# A nanobody against a DUF6916 protein, mutation by mutation

A glutamate projects from a strand of our target, a DUF6916 family protein from Pseudoalteromonas, placing a negative charge amid a histidine, several hydrophobic side chains and the surrounding loops. The binder is a nanobody (VHH) that sits across this surface. All structures and changes in binding here are computed predictions, not experimental observations.

Target sequence: MDILKREEIDSLINENLILIDPEGTQVELKVVEVESTILNGDEWDSFHVILEGTEAFHVPQGTYKFAHEKLGEIDMFMSPNSQTEYEIVVSRKRDA

Starting nanobody: EVQLVESGGGLVQAGGSLRLSCVASGITLSSYGLAWYRQPPGNERDWVATIKGSRIYYADSVKGRFTVSRDNAKNTLYLQMNSLEPEDTATYYCWDKLYQIWGQGTLVTVSS

Predicted structure:
Amino acid sequence: MDILKREEIDSLINENLILIDPEGTQVELKVVEVESTILNGDEWDSFHVILEGTEAFHVPQGTYKFAHEKLGEIDMFMSPNSQTEYEIVVSRKRDA
Amino acid sequence: EVQLVESGGGLVQAGGSLRLSCVASGITLSSYGLAWYRQPPGNERDWVATIKGSRIYYADSVKGRFTVSRDNAKNTLYLQMNSLEPEDTATYYCWDKLYQIWGQGTLVTVSS
Repeated sequence: MDILKREEIDSLINENLILIDPEGTQVELKVVEVESTILNGDEWDSFHVILEGTEAFHVPQGTYKFAHEKLGEIDMFMSPNSQTEYEIVVSRKRDA
Repeated sequence: EVQLVESGGGLVQAGGSLRLSCVASGITLSSYGLAWYRQPPGNERDWVATIKGSRIYYADSVKGRFTVSRDNAKNTLYLQMNSLEPEDTATYYCWDKLYQIWGQGTLVTVSS
């Protein structure tokens, strides 16, 4: 699976991604923020995606399939920050 | 090498207290964000608490009983656990949100 690129997700702010767990359960998570992390610089390309759910469900930390028309399907590791807020951090070493 | 090492777990009676520590080596614990998760036997890794910048969040099941803190001089994240219940039994993991690493965990067993 490809690593998510920032330009792909920047255009999706305020849109929903579909999270699909291994059992096939689907929930919608809204992209609310895409920002560089403090690791971003000459050596690393690093950004976070903040996703918002609702009080109706809580997604545990883990790797899930995320789907969107513009992304296709991509597996990403996601961690809760709160009951309804989640975070994906993407970091890759820059080519010299 | 880069490591997080959780410690402070053990066997405690319901109503008791424990303080967990998470010490980083090879990196400085990030100012970006840190969290505690726990994995009860045979279950998924549940979110417990987050410290991100000046914001601190707790799962509803631990609010008022658990307190997260960090000591930057000691490169350590803490979880103070009070009024422990048998449902708090789990392996507790510290997580660095920036580097996306955790340690081996520390087992907490709360007996009735």

Numbering is sequential along each chain, not by an antibody scheme. That glutamate is target Glu87, which initially forms a salt bridge with binder Lys52 and a hydrogen bond with binder Tyr32. The binder's CDR3 reaches target Thr37, Ile38, Leu39, Phe77 and Val89, while its framework and CDR2 cover target Pro80 to Ser82. Each variant mutates the incumbent, the best binder so far.

## p.Lys52Tyr, p.Trp95Phe and p.Gln100Met

With p.Lys52Tyr, p.Trp95Phe and p.Gln100Met, the nanobody is predicted to bind more weakly than the starting design. In CDR2, Tyr52 replaces the salt bridge with hydrogen bonds to target His48 and Glu87, and binder Lys97 takes over the charge pairing. In CDR3, Phe95 and Met100 meet target Phe77, but the glutamine's backbone hydrogen bond to target Val89 is gone. Any of these exchanges could be responsible.

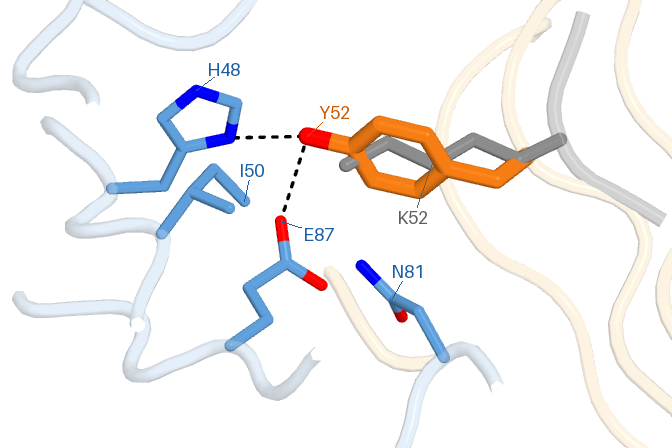
Binder p.Lys52Tyr, old side chain gray and new orange, with target His48, Ile50, Asn81 and Glu87 in blue. Dashes in these pictures mark polar contacts in a single prediction; only those that persist from model to model count as bonds in the text.

## p.Lys52Arg, p.Tyr57Lys and p.Tyr99Pro

It would seem that p.Lys52Arg, p.Tyr57Lys and p.Tyr99Pro leave predicted affinity far lower. The binder can no longer be placed reliably, so there are no new contacts to read. Arginine keeps the charge facing target Glu87 but alters its geometry, lysine removes a ring from target Ser82, and proline may distort CDR3.

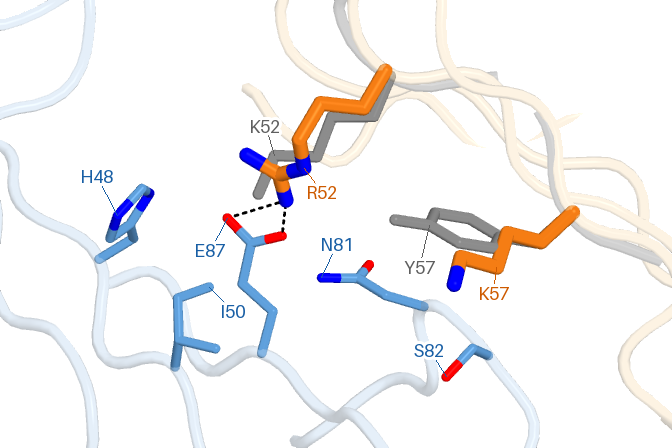
Binder p.Lys52Arg and p.Tyr57Lys with target His48, Asn81, Ser82 and Glu87.

## p.Tyr32Val

The prediction for p.Tyr32Val: probably a much worse binder. This CDR1 tyrosine lies against target Thr37 and hydrogen-bonds to target His48 and Glu87. Valine has neither the reach nor the hydroxyl, which may be why no convincing complex emerges.

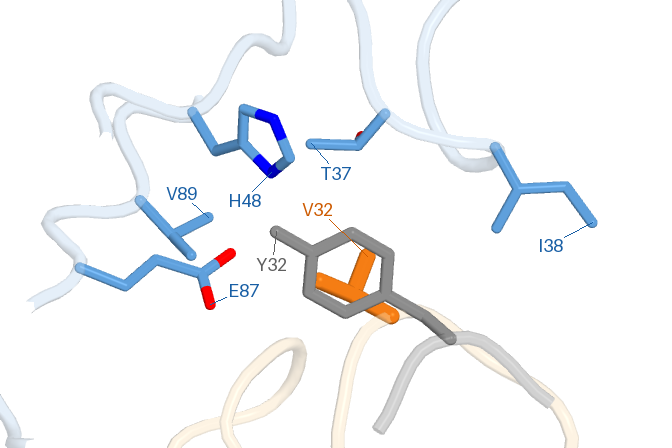
Binder p.Tyr32Val with target Thr37, His48 and Glu87.

## p.Leu98Phe

Carrying p.Leu98Phe, the nanobody is expected to bind far more weakly than the incumbent. Leu98 in CDR3 nestles against the target loop of Thr37, Ile38 and Leu39, and with phenylalanine the binding mode becomes uncertain. Both are hydrophobic, so I suspect the loop is selective about shape.

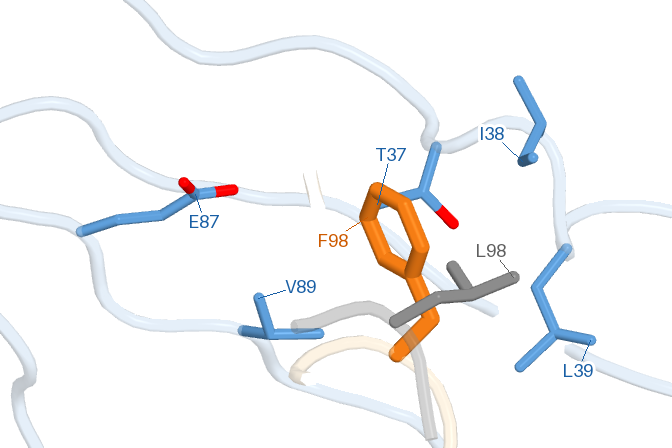
Binder p.Leu98Phe with target Thr37, Ile38 and Leu39.

## p.Trp95Met

It appears that p.Trp95Met raises the computed affinity. At the base of CDR3, methionine keeps the tryptophan's contact with target Phe77 and adds target Ser79, perhaps because a flexible chain settles more easily in these surroundings. This variant becomes the incumbent.

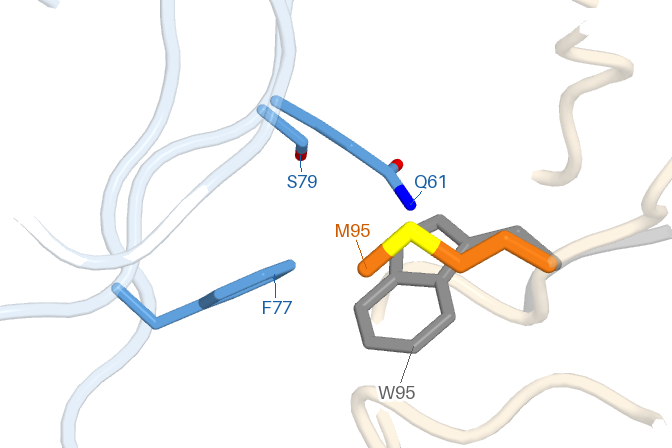
Binder p.Trp95Met with target Gln61, Phe77 and Ser79.

## p.Ser31Asp, p.Ile56Leu and p.Met95Trp

Together, p.Ser31Asp, p.Ile56Leu and p.Met95Trp probably make a much worse binder, as modelled. The restored tryptophan loses target Ser79, Asp31 gives up the serine's light touch on target Ile38, and binder position 56 has no steady contact either way. Packing also lapses between binder Gln100 and target Val89, and between binder Trp102 and target Phe77. The reversion cannot be singled out, but the incumbent keeps Met95.

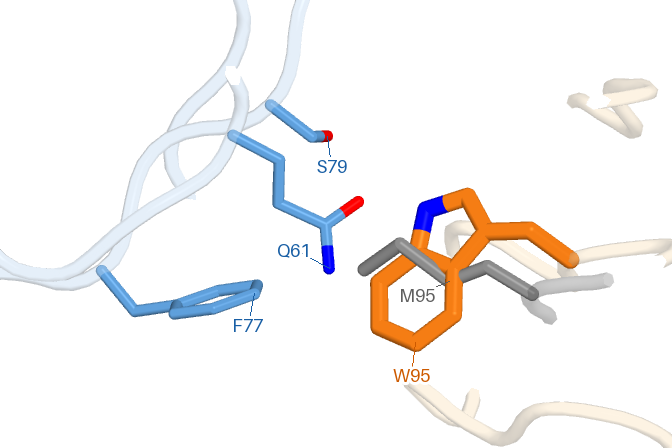
Binder p.Met95Trp with target Gln61, Phe77 and Ser79.

## p.Gln100Tyr

The p.Gln100Tyr variant is predicted to bind more weakly than the incumbent. This CDR3 tyrosine keeps the glutamine's interactions with target Val89 and adds packing and a backbone hydrogen bond at target Phe77. However, binder Trp102 loses target Phe77 and binder Met95 loses target Ser79, so the ring may gain at its neighbours' expense.

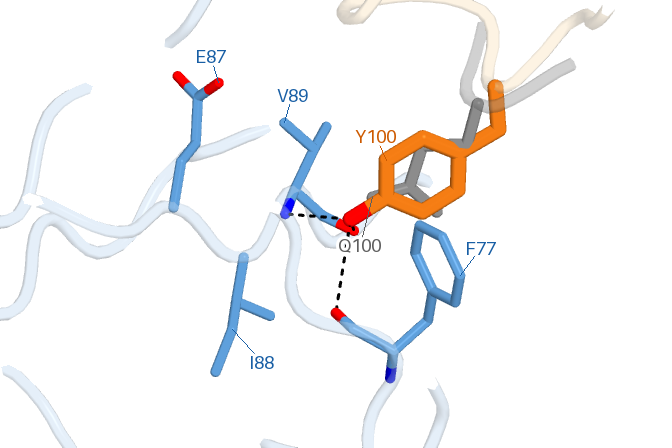
Binder p.Gln100Tyr with target Phe77 and Val89.

## p.Tyr32Leu

It would seem that p.Tyr32Leu leaves modelled affinity lower. The incumbent's tyrosine spans target Thr37, Ile38, His48, Glu87 and Val89, whereas leucine reaches only Ile38 and cannot make the hydrogen bonds. A new contact between binder Tyr99 and target Leu39 apparently fails to compensate.

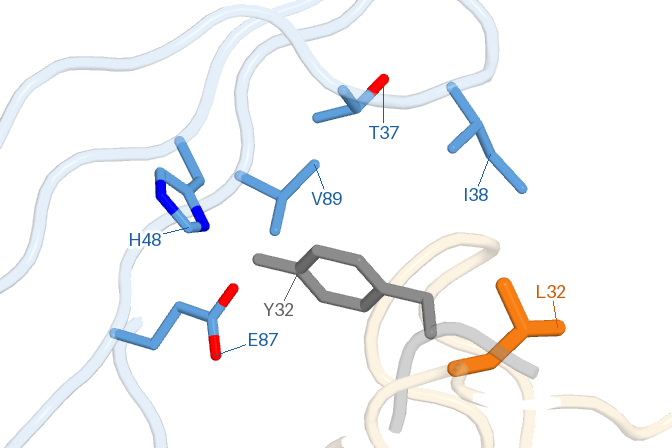
Binder p.Tyr32Leu with target Ile38, His48 and Glu87.

## p.Tyr57Asn and p.Lys97Ile

The prediction for p.Tyr57Asn with p.Lys97Ile: probably a better binder. Asn57 in CDR2 still rests on target Ser82. In CDR3, Lys97 gives up hydrogen bonds to target Ser79, Pro80 and Asn81, and isoleucine merely grazes target Ser79, Asn81, Glu87 and Val89. Binder Thr50 shifts its hydrogen bond from the backbone of target Asn81 to that of Pro80, where binder Tyr37 lets go, and binder Met95 loses target Ser79.

These contacts do not explain the gain, though avoiding the cost of burying a lysine might. Both mutations are carried forward.

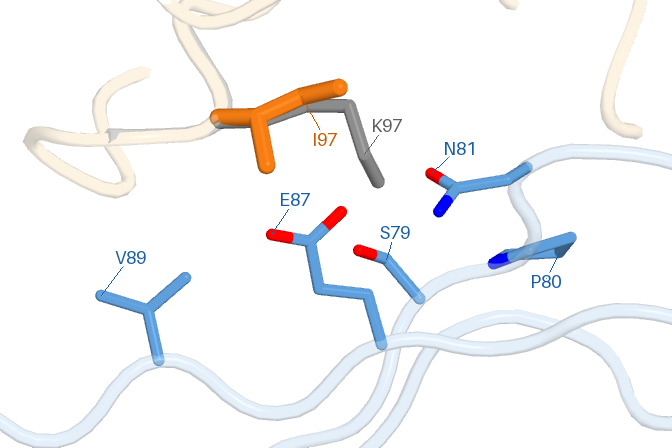
Binder p.Lys97Ile with target Ser79, Pro80, Asn81, Glu87 and Val89.

## p.Lys52Arg, p.Leu98Arg and p.Gln100Val

With p.Lys52Arg, p.Leu98Arg and p.Gln100Val, computed binding is far weaker than the new incumbent's, and no reliable placement remains. The mutations reshape the partner of target Glu87, offer a charge to target Ile38 and Leu39, and remove the glutamine bonded to target Val89. Their effects cannot be separated.

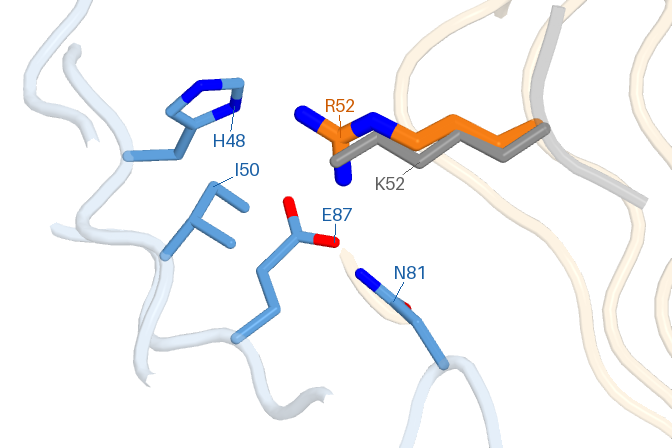
Binder p.Lys52Arg, laid onto the earlier design's pose, with target His48, Ile50, Asn81 and Glu87.

## p.Tyr32Leu, p.Leu98Ile and p.Gln100Pro

It appears that p.Tyr32Leu, p.Leu98Ile and p.Gln100Pro sharply lower predicted affinity, leaving the complex ill defined. Binder Leu32 has already proved unfavorable alone in an earlier background. In addition, isoleucine moves the branch point facing the target's Ile38 loop, and proline may strain CDR3 beside target Val89.

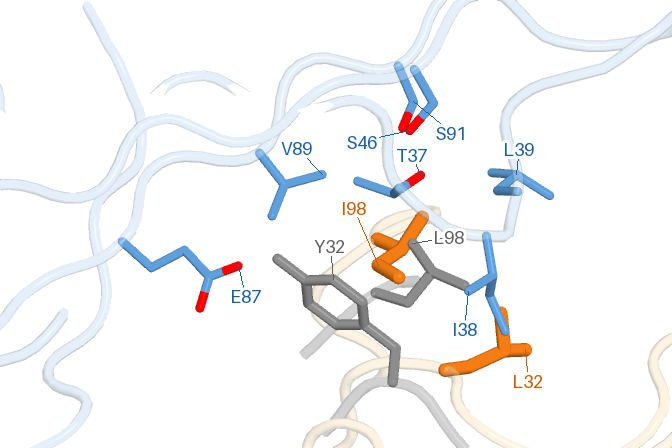
Binder p.Tyr32Leu and p.Leu98Ile with target Thr37, Ile38, Leu39 and Glu87.

## p.Leu34Thr and p.Ile97Trp

As modelled, p.Leu34Thr with p.Ile97Trp is probably a much worse binder, with no trustworthy orientation on the target. Tryptophan may be too large where isoleucine just brushes target Ser79 and Glu87. Binder Leu34, in CDR1, has no steady target contact, so any effect of threonine is presumably indirect.

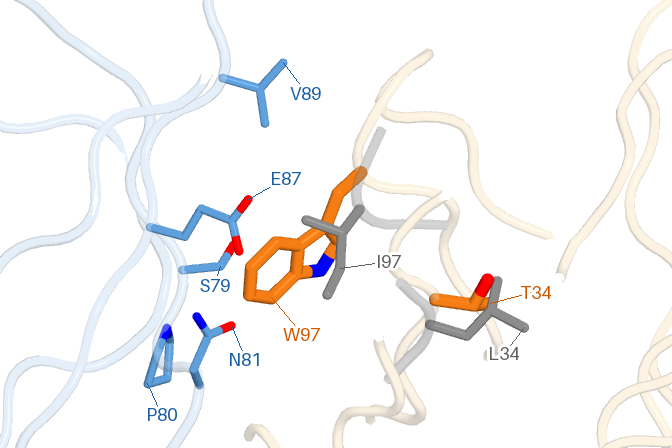
Binder p.Ile97Trp and p.Leu34Thr with target Ser79, Asn81, Glu87 and Val89.

## p.Lys52Ser and p.Leu98Glu

The variant with p.Lys52Ser and p.Leu98Glu is expected to bind far more weakly than the incumbent. Its docking is unresolved, but the chemistry suggests a reason: serine cannot form the salt bridge to target Glu87, and glutamate offers an acid to the target's hydrophobic Ile38 and Leu39.

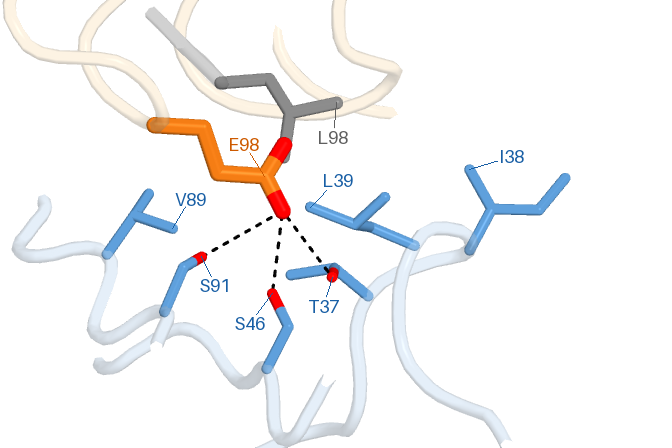
Binder p.Leu98Glu with target Thr37, Ile38 and Leu39.

## p.Ile97Val and p.Leu98Tyr

It would seem that p.Ile97Val and p.Leu98Tyr leave computed affinity much lower, again without a dependable complex. Valine only trims a lightly engaged side chain. Given the phenylalanine result, I suspect the ring facing the target's Ile38 loop, although this pair does not isolate it.

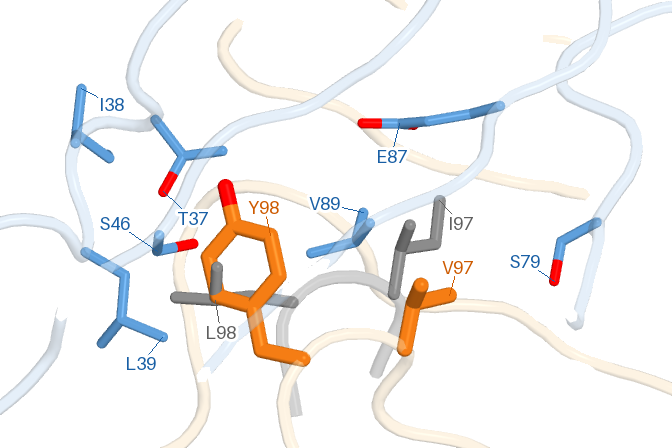
Binder p.Leu98Tyr and p.Ile97Val with target Thr37, Ile38, Leu39 and Ser79.

## p.Tyr32Arg, p.Asn57Lys and p.Ile97Leu

The prediction for p.Tyr32Arg, p.Asn57Lys and p.Ile97Leu: probably a far worse binder. The tyrosine bonded to target His48 and Glu87 goes, a charge replaces the amide beside target Ser82, and binder position 97 changes its branching. With no credible placement, the cause remains open.

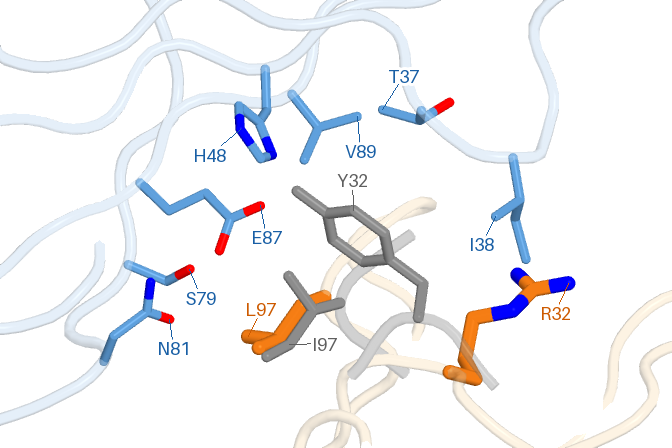
Binder p.Tyr32Arg and p.Ile97Leu, laid onto the earlier design's pose, with target Ile38, His48, Ser79 and Glu87.

## p.Thr50Tyr, p.Asn57Gly and p.Leu98Met

With p.Thr50Tyr, p.Asn57Gly and p.Leu98Met, the nanobody is predicted to bind far more weakly, and its position is uncertain. Tyrosine may crowd target Pro80 and Asn81 where the small threonine fits, glycine may loosen CDR2, and methionine lacks the branched tip that leucine presents to the target's Ile38 loop.

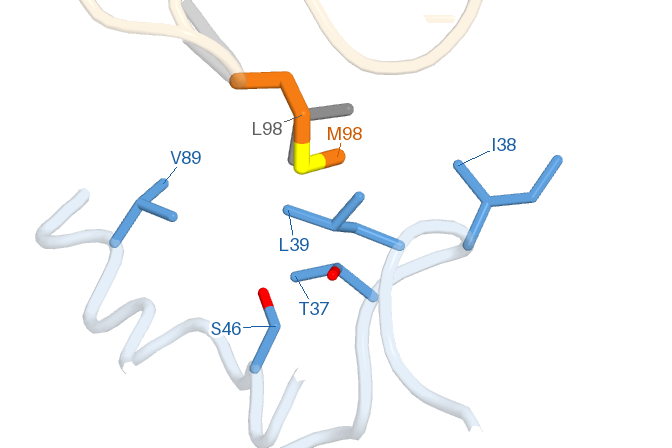
Binder p.Leu98Met with target Thr37, Ile38 and Leu39.

## p.Tyr32Arg, p.Met95Trp and p.Tyr99Leu

It appears that p.Tyr32Arg, p.Met95Trp and p.Tyr99Leu leave predicted affinity higher, and all three pass into the incumbent. Arg32 surrenders the tyrosine's network and only skims target Ile38. Trp95 now reaches target Ser79 as well as Phe77, and binder position 99 still has no steady contact. Elsewhere, binder Tyr37 gains a hydrogen bond to target Gln61, binder Asp60 meets target Gln83, and binder Ile97 settles against target Glu87.

These scattered gains suggest a reseating that offsets the lost tyrosine. Arg32 and Trp95 have each appeared in losing variants, so their value probably depends on context.

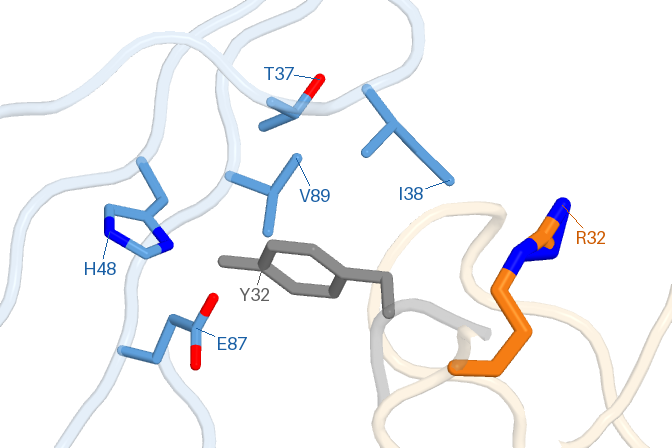
Binder p.Tyr32Arg with target Thr37, Ile38, His48 and Glu87.

## p.Ser31Lys and p.Gln100Leu

As computed, p.Ser31Lys with p.Gln100Leu is probably a much worse binder. Lys31 loses the serine's faint contact with target Ile38, Leu100 meets target Phe77 as glutamine does, and binder Asp60 parts from target Gln83. Such modest changes do not account for so large a drop.

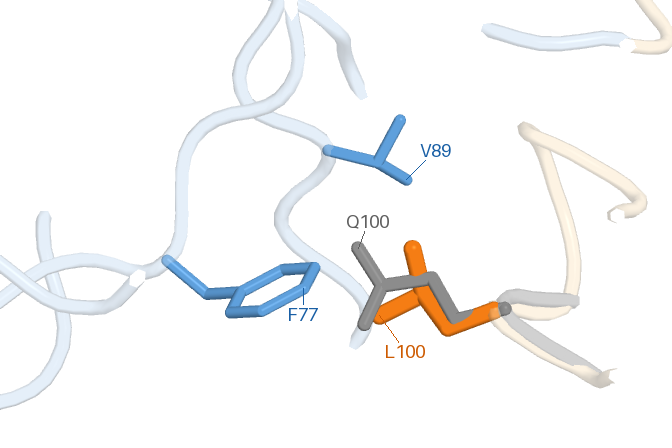
Binder p.Gln100Leu with target Phe77 and Val89.

## p.Leu98Lys

The p.Leu98Lys variant is expected to bind far more weakly than the incumbent, and no well-defined complex results. A flexible, charged chain is presumably a poor substitute for leucine against target Thr37, Ile38 and Leu39.

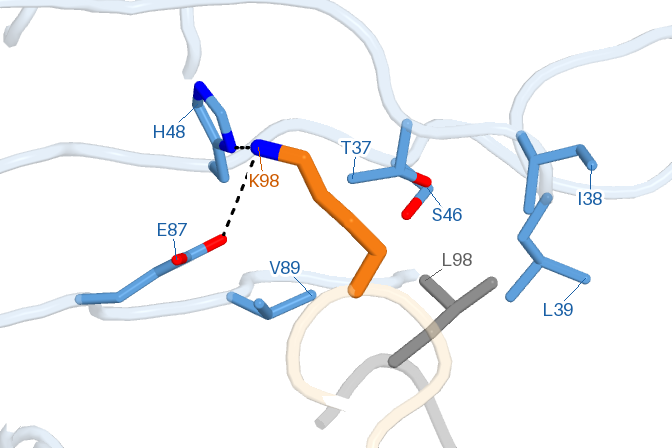
Binder p.Leu98Lys with target Thr37, Ile38 and Leu39.

## The final design and what the target favors

The best design carries p.Tyr32Arg, p.Tyr57Asn, p.Lys97Ile and p.Tyr99Leu, with its original Trp95 restored. It is predicted to bind far better than the start, through a confidently modelled interface.

Final nanobody: EVQLVESGGGLVQAGGSLRLSCVASGITLSSRGLAWYRQPPGNERDWVATIKGSRINYADSVKGRFTVSRDNAKNTLYLQMNSLEPEDTATYYCWDILLQIWGQGTLVTVSS

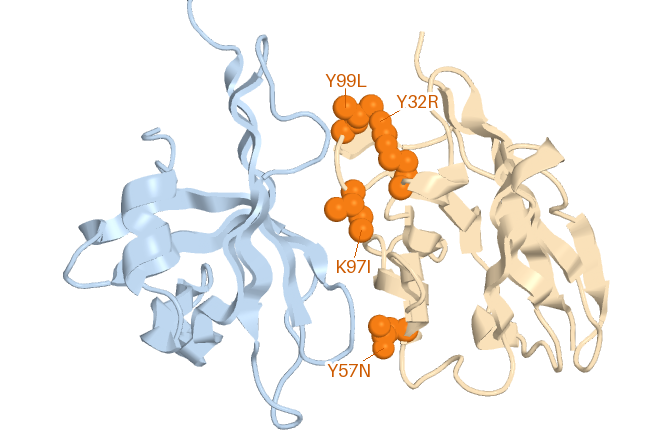
The whole final complex, target pale blue and binder pale orange, with side chains that differ from the start as orange spheres.

The predictions most clearly favor leucine at binder position 98, against target Thr37, Ile38 and Leu39. Every variant replacing it fares far worse, though only phenylalanine and lysine are tested alone. They also favor keeping binder Lys52 opposite target Glu87, Gln100 beside target Phe77, and the small Ser31 and Thr50, mostly on the evidence of combined mutations.

In the favored interface, binder Arg55 adds a salt bridge to target Glu85. The binder's aromatics cover much of the rest: Trp47 on target His58 and Pro80 to Ser82, Tyr37 and Trp102 on target Gln61, and Trp95 on target Phe77 and Ser79, where methionine serves better in the starting background. The neutral binder pair Asn57 and Ile97 is preferred to the original tyrosine and lysine. At binder position 32, tyrosine beats valine and leucine, while arginine succeeds only alongside Trp95 and Leu99.

The predictions argue against rings or charges at binder position 98, against tyrosine at 100 and, more tentatively, against tryptophan at 97 or prolines in CDR3. They favor side chains that fit with their neighbours, even when those side chains touch less of the target.